Editing a minibinder against Lon protease

The target was the proteolytic domain of Lon protease from Endomicrobium trichonymphae.

Target sequence: ENDVGVATGLAWTEVGGETLTIEVNKMGGKNSLVLTGKLGDVMKESAQAALTYVRSSSQKLKIDENMFSNTDFHVHVPEGAVPKDGPSAGIALATALASVCMNKPIKKKIAMTGEVTLRGRVLSIGGLKEKVLAAYREGITMILFPESNKKDLVDIPEDVIKKLQMIPVSHMDEVISLTIER

Starting binder sequence: MTEEERREQREMAREIYEFLAEMFGLSPRQRERFREAIDEFLEEVRSLYQFGELHKKIFRMAKELKAEEERQ

All structures and outcomes here were computed predictions, and real binding may differ.

1. The first design made the edit F59V in the binder's third helix, where Phe59 lay against the target's Asp173 and Glu174. Under F59V, the interface was predicted to become stronger. Val59 kept only Glu174, and the pose shifted: binder Ile16 reached target Ser177 and Leu178, and binder Leu20 reached Asp173, while some contacts with target Gln165 and Arg182 disappeared. The smaller side chain probably let the first helix settle against the target. This design became the incumbent.

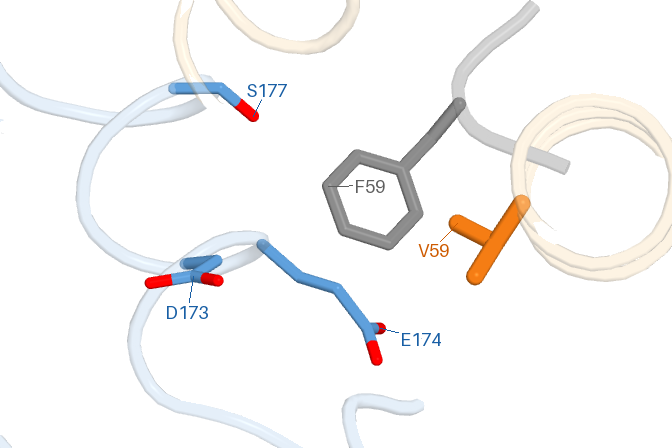
F59V beside target Asp173, Glu174 and Ser177, with the old side chain gray, the new one orange and target residues blue. These views use one predicted model apiece and draw its polar contacts as dashes; the text follows the consensus of the predictions, so the two can differ.

2. M23L changed a first-helix methionine that rested on target Lys60, Asp173, Ile176 and Ser177. Predicted affinity stayed about level with the incumbent's. Leu23 held all of those contacts except Ser177, suggesting that a similarly sized hydrophobic residue could do much the same job. The edit was not kept.

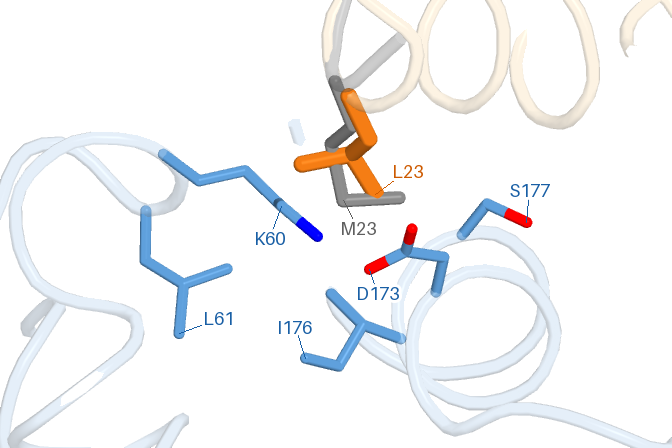
M23L with target Lys60, Leu61, Asp173, Ile176 and Ser177.

3. I16F replaced the first-helix isoleucine that sat against target Ser177 and Leu178. The computed binding call was a large loss. Phe16 kept Leu178 but traded Ser177 for target Lys107 and Met142, while binder Leu20 left Asp173 and binder Met23 left Ser177. The ring may have been too bulky for the helix to lie as before. Ile16 stayed.

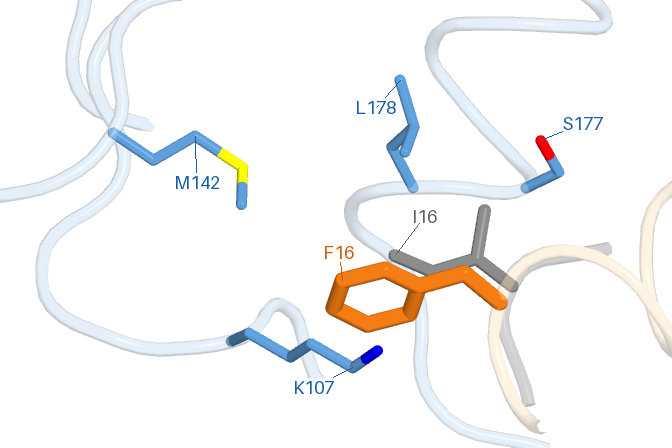
I16F with target Lys107, Met142, Ser177 and Leu178.

4. E53G removed a third-helix side chain that formed a salt bridge with target Lys150. What it produced was much weaker predicted binding. The binder could no longer be placed reliably on the target. Losing the charge pair and putting flexible glycine in a helix could both have contributed, and the incumbent stood.

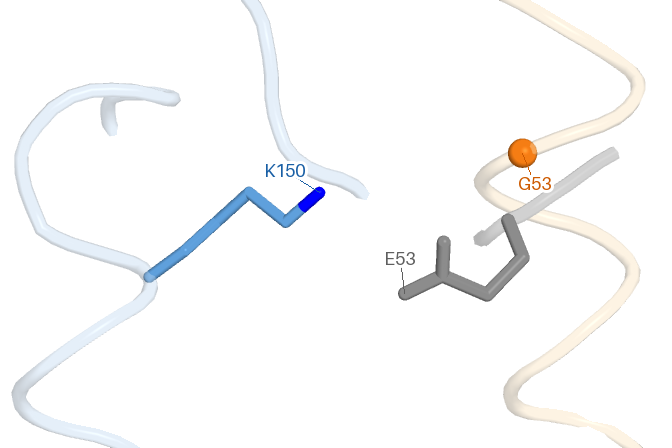
E53G with target Lys150.

5. E15N+E22D altered two first-helix glutamates: Glu15 grazed target Arg182, and Glu22 formed a salt bridge with it. With these edits, predicted affinity fell sharply. No dependable binding arrangement emerged. Aspartate kept the charge but may have lacked the reach, while asparagine removed a charge; this design could not separate the two effects. Neither edit was kept.

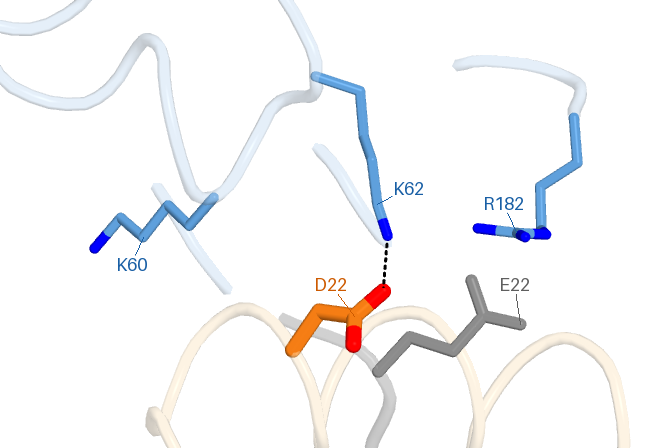
E22D with target Lys60, Lys62 and Arg182.

6. F51I+G52Q changed the start of the third helix, where Phe51 leaned on target Ile167 and Gly52 lightly brushed target Met166, Ile167 and Pro168. The predicted verdict for binding was severe impairment. The binder's position became uncertain. Glutamine may have crowded the target's strand, or isoleucine may have fitted less well than the aromatic ring. Both edits were dropped.

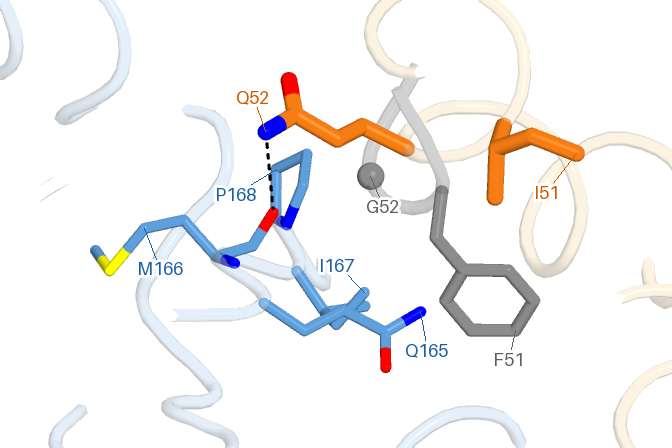
F51I+G52Q with target Gln165, Met166, Ile167 and Pro168.

7. In E15N+H55F, the outgoing Glu15 only skimmed target Arg182, whereas third-helix His55 nestled against target Ile167, Glu174 and Leu178 and hydrogen-bonded to Glu174. Under this pair, the modelled interface became far weaker. Asn15 still skimmed Arg182, and Phe55 kept the packing without the hydrogen bond. Binder Leu20 lost target Asp173, and binder Met23 lost target Ile176 and Ser177. The missing bond was a plausible cause, though the pair left that unresolved. The incumbent remained.

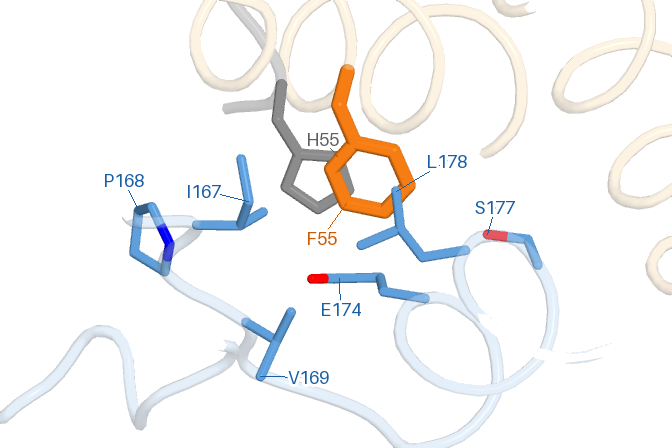
H55F with target Ile167, Glu174, Leu178 and their neighbours.

8. Q9L+E18G replaced two first-helix residues in marginal contact, Gln9 with target Gln165 and Glu18 with target Arg182. Predicted affinity improved over the incumbent's. Leu9 had no consistent partner, and Gly18 remained at the fringe of Arg182. Elsewhere, binder Phe19 gained target Met102, and binder Leu48 left Gln165. The added hydrophobic packing may have helped, but contacts at the edited sites did not explain the gain, and neither edit could be credited alone. Both joined F59V in the new incumbent.

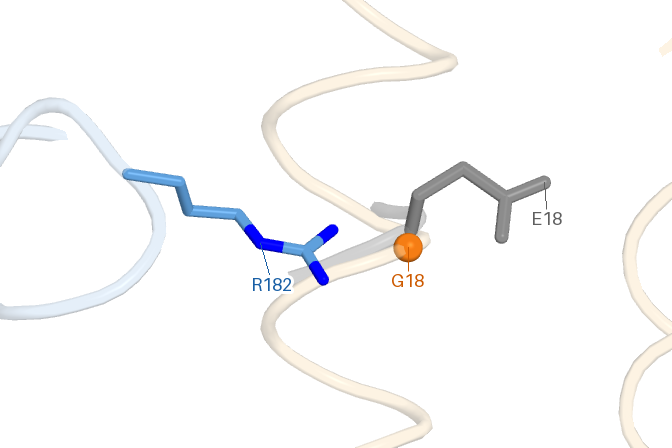
E18G with target Arg182.

9. V59F restored the original phenylalanine where binder Val59 touched target Glu174. The computed call for binding was a heavy loss. Phe59 covered target Asp173 and Glu174, and binder Lys56 added packing against Glu174, but binder Leu20 lost Asp173 and Met23 lost target Ser177. The ring seemed to take Asp173 at the first helix's expense, so Val59 stayed.

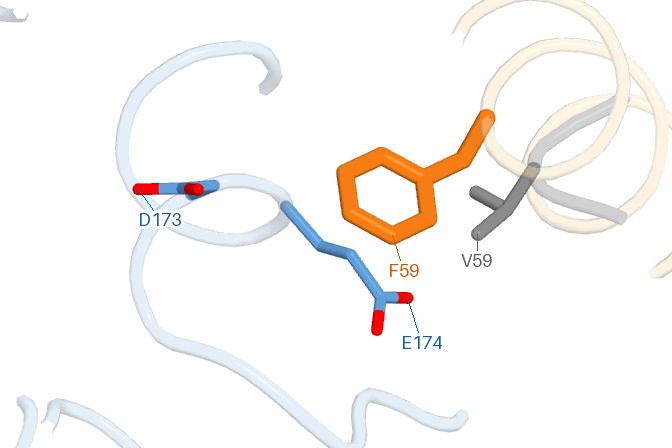
V59F with target Asp173 and Glu174.

10. L48P+V59F changed loop residue Leu48, which now had no lasting target contact, along with Val59 on target Glu174. The pair produced far weaker modelled binding. Pro48 made a backbone hydrogen bond to target Gln165, and Phe59 spread over target His171, Asp173 and Glu174. Binder Tyr49 and Phe19 gained target Lys162 and Ile180, respectively. However, the same Leu20 and Met23 contacts vanished, as did binder Glu53's salt bridge to Lys150. The new contacts apparently could not replace the old, and the design was set aside.

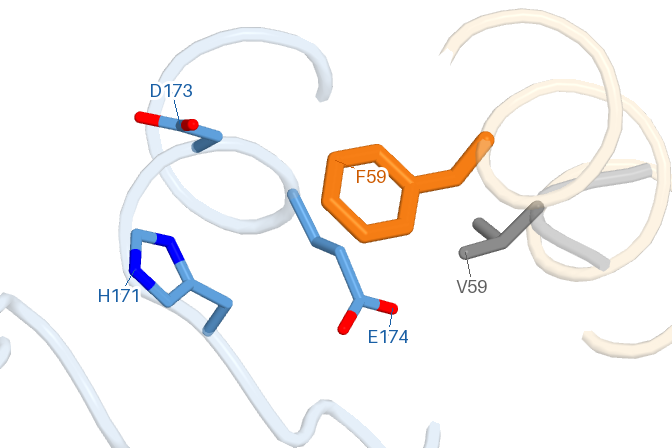
V59F with target His171, Asp173 and Glu174.

11. E15N+V59F replaced Glu15, which in this incumbent formed a salt bridge with target Lys107, and Val59, which met target Glu174. Through these edits, expected affinity fell steeply. Asn15 hydrogen-bonded to the target backbone at Ser177, Ile180 and Arg182, and Phe59 lay on Asp173, Glu174 and Ser177. Binder Met12 and Phe19 also gained contacts, yet Leu20 and Met23 again lost target Asp173 and Ser177. That recurring disturbance, perhaps with the missing salt bridge, likely outweighed the additions. Neither edit was carried forward.

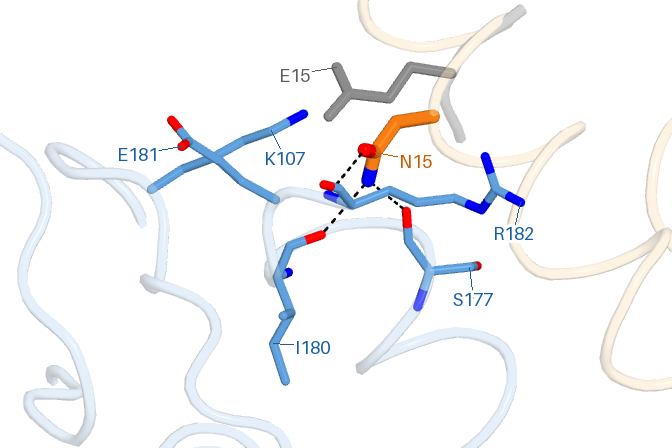
E15N with target Lys107, Ser177, Ile180, Glu181 and Arg182.

12. H55F alone exchanged the histidine that contacted target Ile167, Glu174 and Leu178 and hydrogen-bonded to Glu174. The verdict was a major impairment of predicted binding. Phe55 touched the same residues but could not supply the hydrogen bond, and binder Leu20 and Glu53 parted from target Asp173 and Lys150. This suggested that a ring beside the target's carboxylate also needed a polar group. His55 stayed.

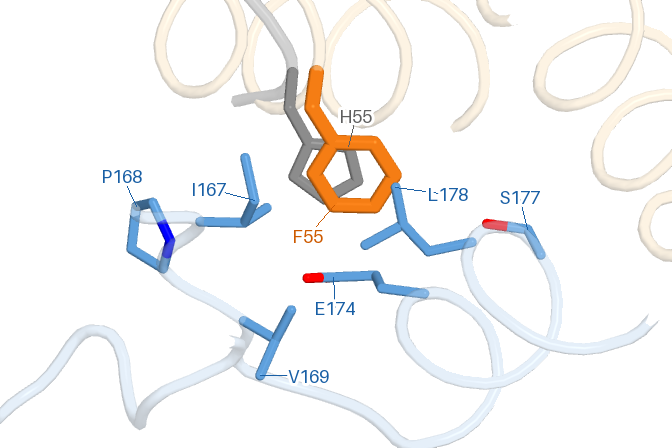
H55F with target Ile167, Pro168, Val169, Glu174, Ser177 and Leu178.

13. V59R put a long, positive side chain where valine rested on target Glu174. Under V59R, the interface was predicted to be much weaker. No trustworthy placement was found, so new contacts could not be read. Together with the phenylalanine designs, this suggested that small size mattered more here than a charge complementary to Glu174. The incumbent was unchanged.

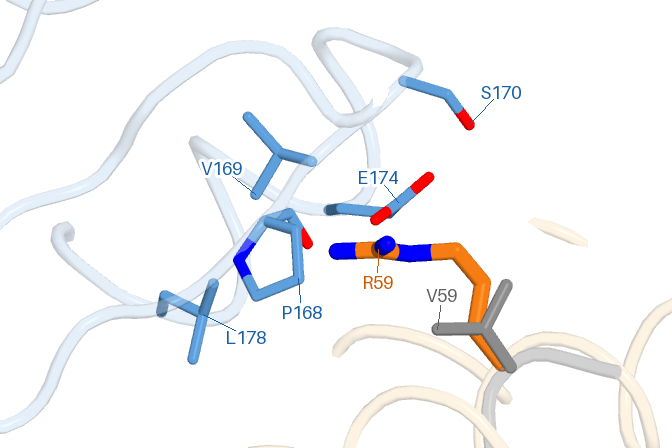
V59R laid onto the earlier design's pose, with target Pro168, Val169, Ser170, Glu174 and Leu178.

14. E15K+M23W reversed the charge paired with target Lys107 and enlarged the residue lying on target Lys60, Asp173, Ile176 and Ser177. Computed affinity was greatly diminished versus the incumbent's. The prediction did not settle on a clear complex. Repulsion between the lysines and crowding by tryptophan were both plausible, but neither was isolated. Both edits were discarded.

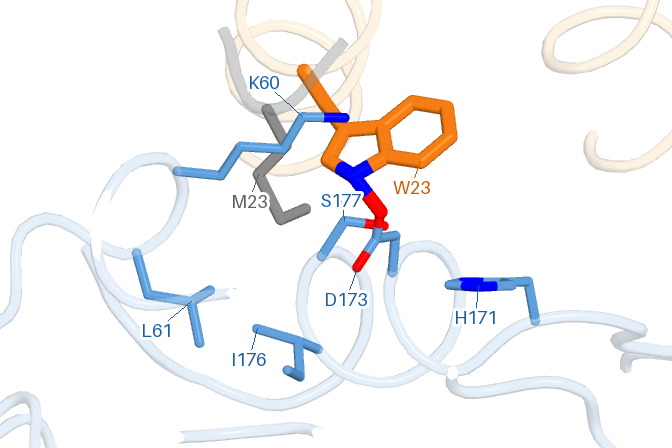
M23W with target Lys60, Asp173, Ile176, Ser177 and their neighbours.

15. E15N alone put a shorter, neutral amide in place of the glutamate bridged to target Lys107. The predicted binding call was a loss. Asn15 made only glancing contact with target Arg182, so the missing salt bridge was the likely cause. The drop was milder than in the paired designs containing E15N, hinting that its partner edits had added costs of their own. Glu15 stayed.

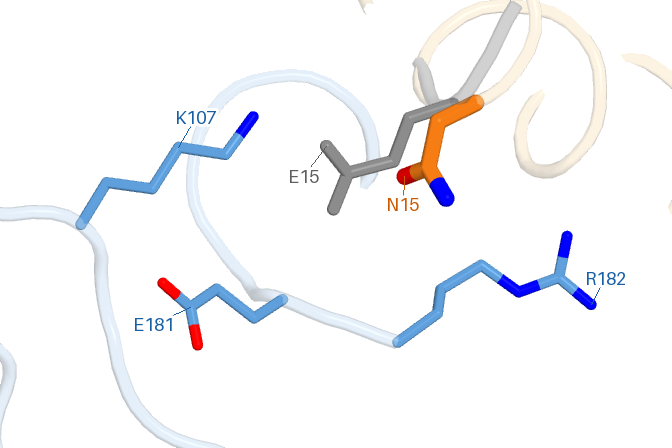
E15N with target Lys107, Glu181 and Arg182.

The best design overall was the eighth, Q9L+E18G+F59V, which had a confidently modelled interface and was predicted to bind better than the start.

Final binder sequence: MTEEERRELREMAREIYGFLAEMFGLSPRQRERFREAIDEFLEEVRSLYQFGELHKKIVRMAKELKAEEERQ

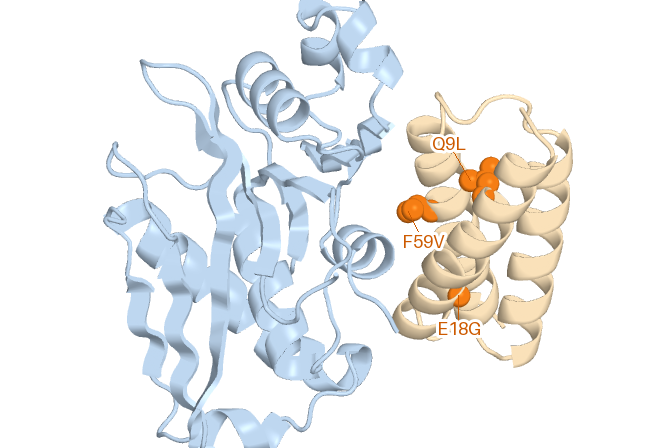
The final complex, with the target pale blue, the binder pale orange and the side chains changed by Q9L+E18G+F59V as orange spheres.

The predictions favored a hydrophobic face on the binder's first helix, with Ile16, Phe19, Leu20 and Met23 lying along the target helix from Asp173 to Leu178 and Phe19 also reaching target Met102. Leucine was tolerated at binder position 23. Salt bridges surrounded this patch, with binder Glu15, Glu22 and Glu53 meeting target Lys107, Arg182 and Lys150, respectively.

On the third helix, the predictions favored a small residue such as valine at 59 and a hydrogen-bonding histidine at 55, both against target Glu174. The best design also kept Phe51 on target Met142 and Ile167, and the untested Lys56 paired with target Glu147 and Glu174. The predictions argued against bulky side chains at binder positions 16 and 59, a nonpolar ring at 55, and loss of the glutamate at 15 or 53. Extra contacts brought no predicted benefit when binder Leu20 came away from target Asp173.